The target is a bacterial DUF2007 domain-containing protein.

Target sequence: MQRLYVARDRIEAQLLADLLERHRIRAEIFGDYLAGAAGELPANIWPTVWVLDDADLARAGTLLAQFLADAARPPGEAWVCPGCGERLDGSFELCWRCGRPRE

Starting nanobody (VHH), numbered sequentially along the chain: QVQLQESGGGLVQPGGSLRLSCAASGRIKNPLSMSWFRQAPGKEREFVAVAIVIIDRTFYADSVQGRFTVSRDDAKNTVYLQMNSLKPEDTAVYYCAIVGDGRRGSLSEYWGQGTQVTVSA

Predicted structure:
């Protein structure tokens, strides 16, 4: 397995890992956020997203590129899930409640 | 329609080197990734290397790590594969692929025709 991406925080790592899993790419997150020990500077252990199978690296790399390009964009307009009516921030591509995509 | 064409393949002795090139016949909108695959006779196509354009990162299959280097020339939309320390098991048809933006947020995937690499004494 190979390290695809060093995430900014656990939320970013989880969003990327979820994207990869939705495309049937097995991924794992290592190096969760570390709170520093008392009296010392915190270690900068950032979460990392790993791709388990090398066969998936080309697709994973493409999805990573798309993920990063989307994150650099201003959030789109908020939207309402066509399936369940949940109000969603423009940064979501899928409804967190029922899993339906933006129309 | 944009097409990719690989070149630089051939016959080489074990331990030798080759440099593959992949050139596009036209412009690819906003490339995201540029990659190499290979297929040996009787085997499935397998991943070799990928370059991720936005973050300038590269990944390699374990079998080629440390021997192969992918690079690109953005001005020419060309991707290269430098293959060093070649082994008989590297014998295959090598294909390049480029993924870029398509219409309405979709992706467009372009493939080359392949170039033969043969490593034998």
């Amino acid at each position: 397995m190979q390290r695809l991406y060093v995430a900014r925080d656990r939320i970013e790592a989880q969003l990327l890992a979820d994207l990869l899993e939705r495309h049937r790419i097995r991924a794992e997150i290592f190096g969760d956020y570390l709170a520093g020990a008392a009296g010392e500077l915190p270690a900068n252990i950032w979460p990392t997203v790993w791709v388990l199978d090398d066969a998936d690296l080309a697709r994973a790399g493409t999805l990573l590129a798309q993920f990063l390009a989307d994150a650099a964009r201003p959030p789109g307009e908020a939207w309402v899930c066509p399936g369940c009516g949940e109000r969603l921030d423009g940064s979501f591509e899928l409804c967190w409640r029922c899993g339906r995509p933006r129309e | 329609q944009v097409q990719l064409q690989e070149s630089g393949g051939g016959l080489v002795q074990p331990g030798g080197s080759l440099r593959l090139s992949c050139a596009a016949s036209g412009r690819i909108k906003n490339p995201l990734s540029m990659s190499w695959f290979r297929q040996a006779p009787g085997k499935e196509r397998e991943f070799v290397a990928v370059a991720i354009v936005i973050i300038d990162r590269t990944f390699y299959a374990d079998s080629v790590q440390g021997r192969f280097t992918v690079s690109r020339d953005d001005a020419k939309n060309t991707v290269y594969l430098q293959m060093n320390s070649l082994k008989p098991e590297d014998t295959a048809v090598y294909y390049c692929a480029i993924v870029g933006d398509g219409r309405r947020g979709s992706l467009s995937e372009y493939w080359g025709q392949g170039t033969q690499v043969t490593v034998s004494a």

All structures and binding changes described here are computed predictions, not measurements.

## Design 1: position 59

Phe59→Met, in CDR2 of the starting nanobody, is predicted to be beneficial. Phenylalanine rests against target Leu4 and Leu57, where a strand meets a helix. Methionine keeps these contacts and also reaches target Gln2, perhaps because a flexible hydrophobic chain follows this surface better than a rigid ring. Nearby, binder Ile52 gains contact with target Leu64, and binder Arg57 hydrogen-bonds to the backbone of target Arg3, although this brings like charges together. This design becomes the template for further mutation.

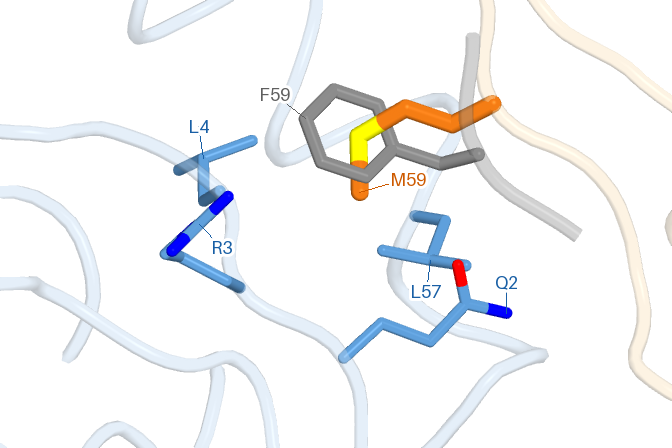
Phe59→Met beside target Gln2, Arg3, Leu4 and Leu57, with the old side chain in gray, the new one in orange and target residues in blue. Only one of the repeated predictions is pictured each time, with dashes for its possible hydrogen bonds; some don't hold up in repeat predictions, and the text doesn't count them.

## Design 2: position 33

Ser33→Gly, in CDR1, is predicted to be strongly deleterious. The serine lies against target Thr62 and hydrogen-bonds to it, whereas the variant yields no reliable model of the complex. Removing the side chain probably costs a polar anchor and may also loosen the loop. The template keeps Ser33.

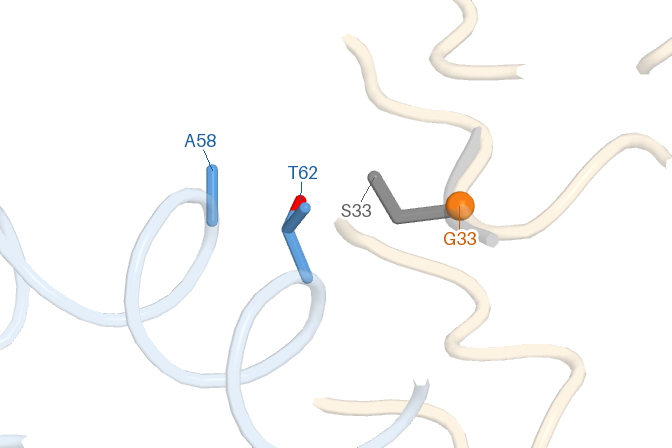
Ser33→Gly, overlaid on the template's pose, near target Ala58 and Thr62.

## Design 3: position 52

The CDR2 mutation Ile52→Val is predicted to be neutral. Valine covers the same helical patch as isoleucine, formed by target Gly61, Leu64 and Ala65, so the extra carbon seems dispensable. Binder Arg57 loses its hydrogen bond to the backbone of target Leu4 at no evident cost. The template is unchanged.

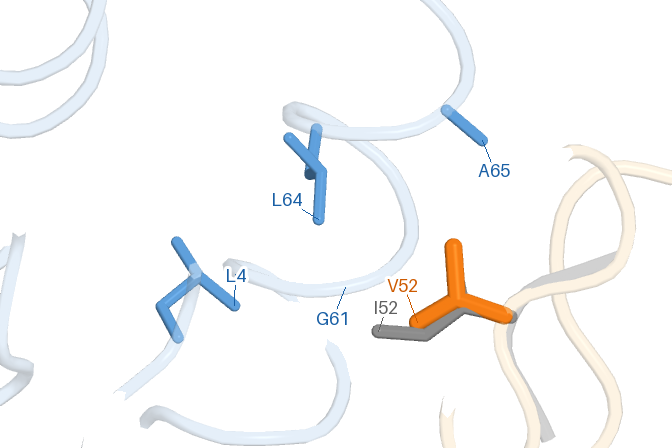
Ile52→Val with target Leu4, Gly61, Leu64 and Ala65.

## Design 4: position 32

A strongly deleterious effect is predicted for Leu32→Arg in CDR1. Leucine lies across target Thr62, Ala65 and Gln66; with arginine, the nanobody cannot be placed on the target with confidence. This uncharged patch plausibly suits the shape and hydrophobicity of leucine better than a long, charged side chain. Leu32 stays.

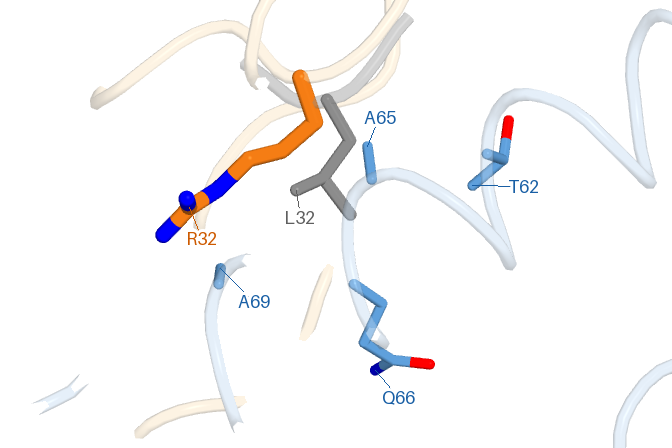
Leu32→Arg, overlaid on the template's pose, near target Thr62, Ala65, Gln66 and Ala69.

## Design 5: position 33

Ser33→Thr is predicted to be beneficial. Threonine preserves serine's contact and hydrogen bond with target Thr62 and additionally meets target Gly61. Glycine leaves the helix surface open, and the added methyl group may fill that space while the hydroxyl keeps its role. The predicted gain comes even though binder Leu32 loses contact with target Thr62, and binder Ile52 with target Leu64 and Ala65. The template now carries Thr33 together with Met59.

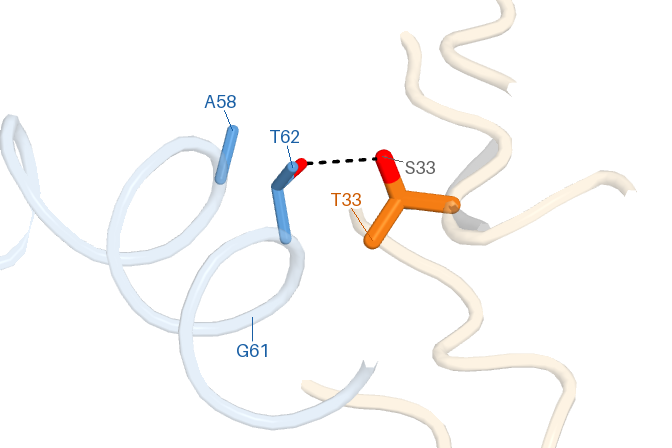
Ser33→Thr with target Ala58, Gly61 and Thr62.

## Design 6: position 32

Leu32→Ile is predicted to be deleterious. In the current template leucine touches target Ala65, whereas isoleucine touches target Thr62 instead. The CDR3 residues Val99 and Leu107 also lose contact with that threonine. Since the isomers are similarly hydrophobic, shape is the likely cause: branching next to the backbone may keep isoleucine from lying as leucine does. The mutation is not retained.

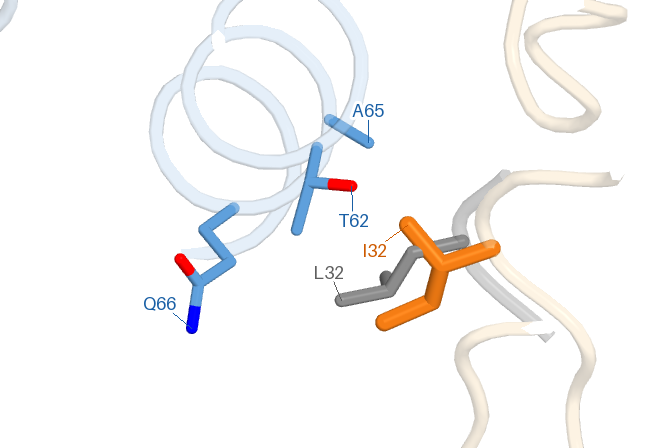
Leu32→Ile with target Thr62, Ala65 and Gln66.

## Design 7: position 106

In CDR3, Ser106→Thr is predicted to be neutral. Neither residue makes a persistent contact with the target, so the added methyl group has no obvious partner. Binder Val99 loses contact with target Thr62, apparently without consequence. Ser106 remains in the template.

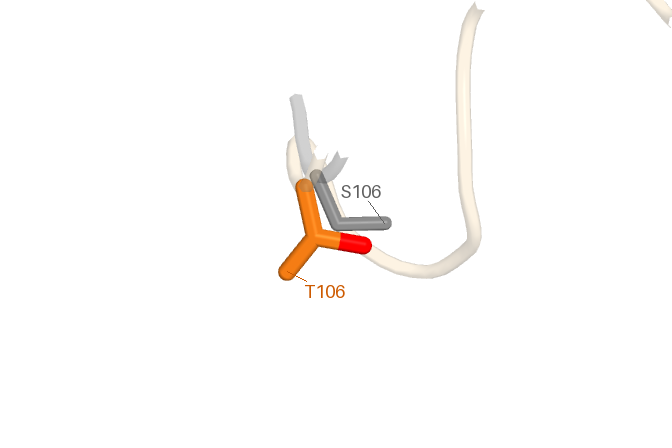
Ser106→Thr, with the template overlaid on the new pose and no target residue close enough to be drawn.

## Design 8: position 54

The prediction for Ile54→Val, in CDR2, is neutral. Isoleucine spans Ala65, Leu68 and Ala69 on the target helix, while the shorter valine reaches only Ala65. Binder Val99 again loses contact with target Thr62. A compact hydrophobic residue appears sufficient here, even without the longer reach. The template keeps Ile54.

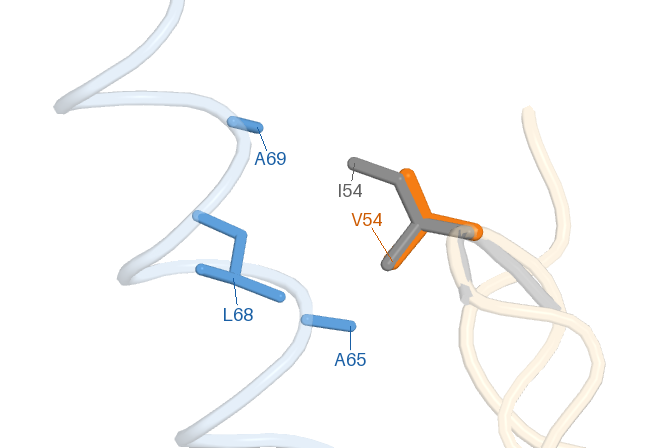
Ile54→Val with target Ala65, Leu68 and Ala69.

## Design 9: position 57

Arg57→Met, also in CDR2, is predicted to be neutral. Arginine hydrogen-bonds to the backbone of target Arg3 and Leu4 but places its positive charge near that of Arg3. Methionine gives up the bonds, removes the charge and leans against target Leu4. These losses and gains may roughly cancel, or the position may simply contribute little. Arg57 is kept.

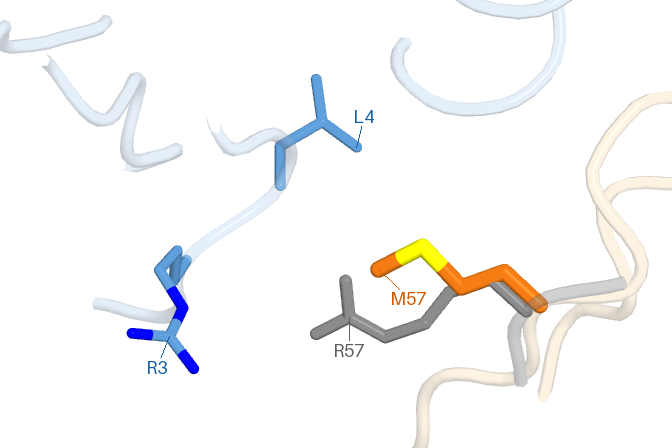
Arg57→Met with target Arg3 and Leu4.

## Design 10: position 50

Val50→Leu, in CDR2, is predicted to be deleterious. Both side chains contact target Ala58, so the contacts alone do not explain the result. One possibility is that the larger leucine fits poorly in a space shared with the framework residues Phe37 and Phe47, which meet the same alanine. The template retains valine.

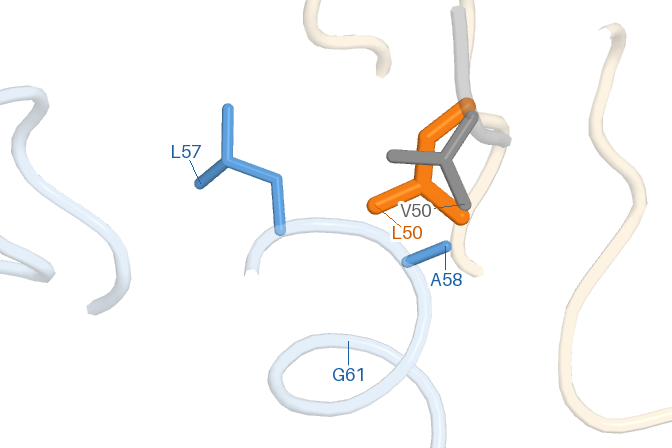
Val50→Leu with target Leu57, Ala58 and Gly61.

## Design 11: position 107

The effect of Leu107→Asp, in CDR3, is predicted to be neutral. Leucine touches target Thr62 and Gln66, whereas aspartate has no lasting contact with the target. Elsewhere in the loop, binder Arg103 forms a salt bridge with target Asp70. That bridge might offset the lost packing, or the leucine may add little to begin with. The mutation is not carried forward.

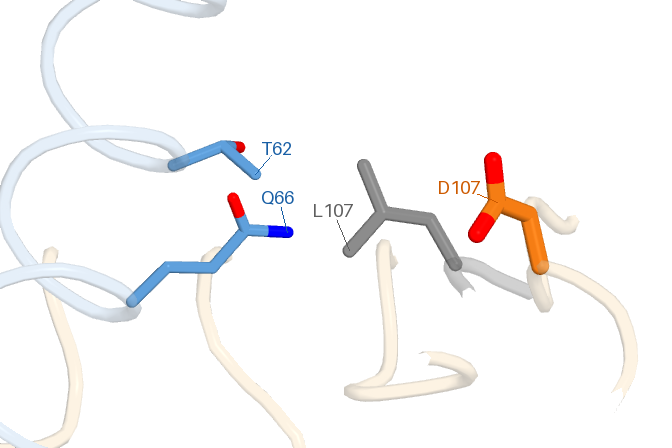
Leu107→Asp with target Thr62 and Gln66.

## Design 12: position 54

Ile54→Trp is predicted to be strongly deleterious. Tryptophan gives up isoleucine's contacts with target Ala65 and Leu68, keeps Ala69 and extends to Ala72. Binder Ile55 settles against target Leu68, while binder Leu107 parts from target Thr62. Given that valine is tolerated and still touches Ala65, the indole ring is probably too bulky to sit at that part of the helix. Ile54 stays in place.

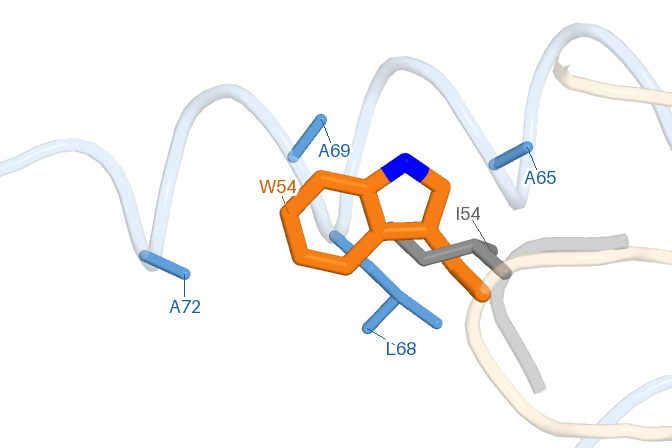
Ile54→Trp with target Ala65, Leu68, Ala69 and Ala72.

## Design 13: position 107

A neutral effect is predicted for Leu107→Tyr. Tyrosine maintains leucine's contacts with target Thr62 and Gln66 and adds Leu63, while binder Ile52 regains target Ala65. The site evidently has room for a ring, but the broader contact brings no clear predicted advantage. The template is left as it is.

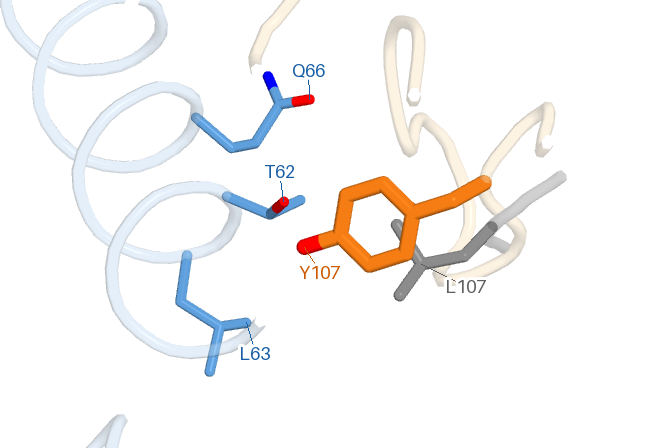
Leu107→Tyr with target Thr62, Leu63 and Gln66.

## Design 14: position 55

In CDR2, Ile55→Phe is predicted to be strongly deleterious. Isoleucine only grazes target Leu64 and Leu68, whereas phenylalanine makes fuller contact with Leu68. The contacts do not account for so large a penalty. The ring may disturb the loop's conformation or its approach to the helix, but this is speculative. Ile55 is retained.

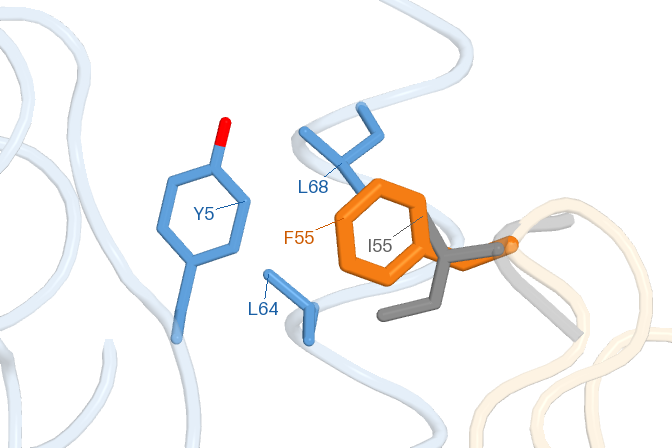
Ile55→Phe with target Tyr5, Leu64 and Leu68.

## Design 15: position 107

Leu107→Ser is predicted to be neutral. The small, polar serine loses leucine's contacts with target Thr62 and Gln66, and no new interaction appears elsewhere. Together with the aspartate and tyrosine variants, this suggests that the position contributes little to predicted binding, and that the salt bridge in the aspartate design need not be compensating for anything. The template keeps Leu107.

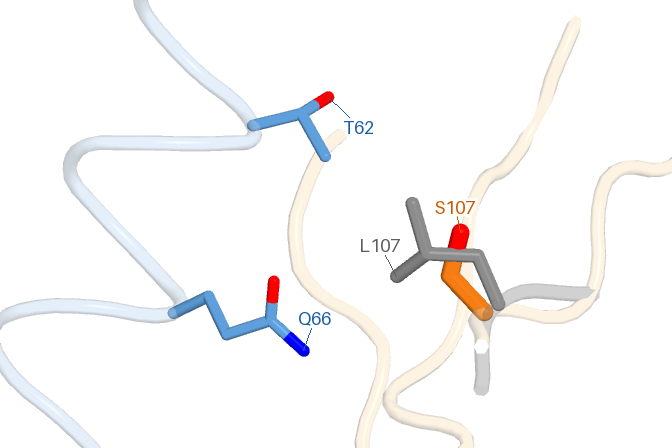
Leu107→Ser with target Thr62 and Gln66.

## Design 16: position 35

For Ser35→Tyr, in CDR1, the prediction is strongly deleterious. Serine makes only marginal contact with target Ala58, and the tyrosine variant gives no dependable bound arrangement. The helix passes close to the nanobody here, so a large aromatic side chain probably cannot fit without displacing it. The mutation is discarded.

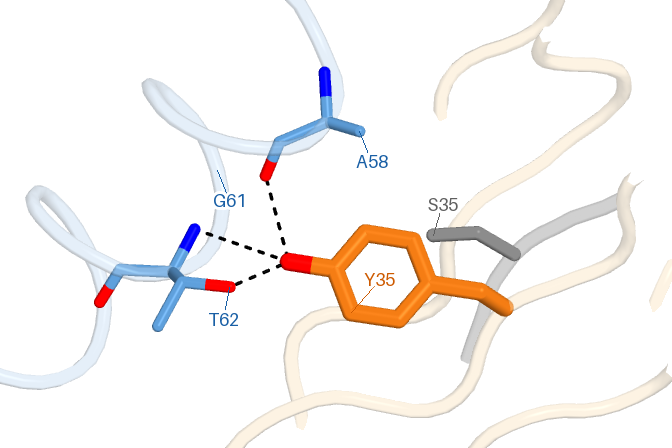
Ser35→Tyr, overlaid on the template's pose, near target Ala58, Gly61 and Thr62.

## Final design and target preferences

The best design overall is design 5, which carries Ser33→Thr + Phe59→Met. It is predicted to bind far better than the starting nanobody, and its modelled interface is of moderate confidence.

Final sequence: QVQLQESGGGLVQPGGSLRLSCAASGRIKNPLTMSWFRQAPGKEREFVAVAIVIIDRTMYADSVQGRFTVSRDDAKNTVYLQMNSLKPEDTAVYYCAIVGDGRRGSLSEYWGQGTQVTVSA

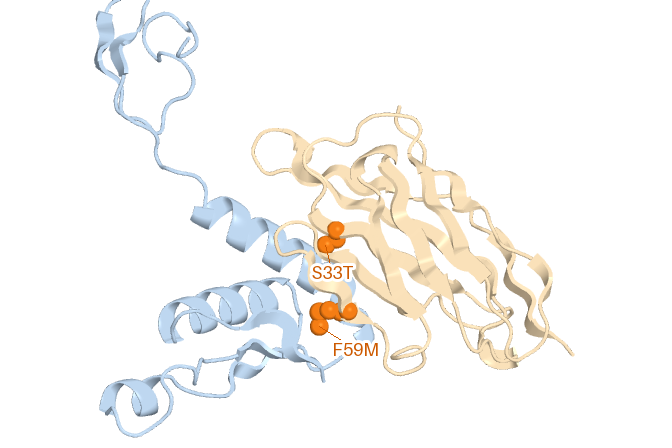
The final complex, with the target in pale blue, the binder in pale orange and the side chains of binder Thr33 and Met59 as orange spheres.

The predictions favor a close fit to a target helix whose exposed face is rich in small residues, notably Ala58, Gly61, Thr62 and Ala65. Binder position 33 prefers threonine, which combines a hydrogen bond to target Thr62 with packing against Gly61. Position 32 prefers leucine, facing target Ala65. Around target Ala58, the favored residues are valine at binder position 50 and a small serine at 35, alongside framework Phe37 and Phe47. Positions 52 and 54 accept either isoleucine or valine, and 55 favors isoleucine over phenylalanine.

Toward the target's N-terminal strand, the predictions favor a flexible hydrophobic methionine at binder position 59, against target Leu4 and Leu57. The backbone hydrogen bonds from binder Tyr60 to target Gln2 and from binder Asp62 to target Asp54 are present in both the starting and final models, but these framework positions are untested. Binder positions 57, 106 and 107 tolerate every substitution tried.

The changes to avoid, according to the predictions, are large aromatic residues at binder positions 35, 54 and 55, leucine at 50, arginine or isoleucine at 32, and loss of the side chain at 33. Along this helix, a well-fitting side chain of modest size appears to matter more than added bulk or wider contact.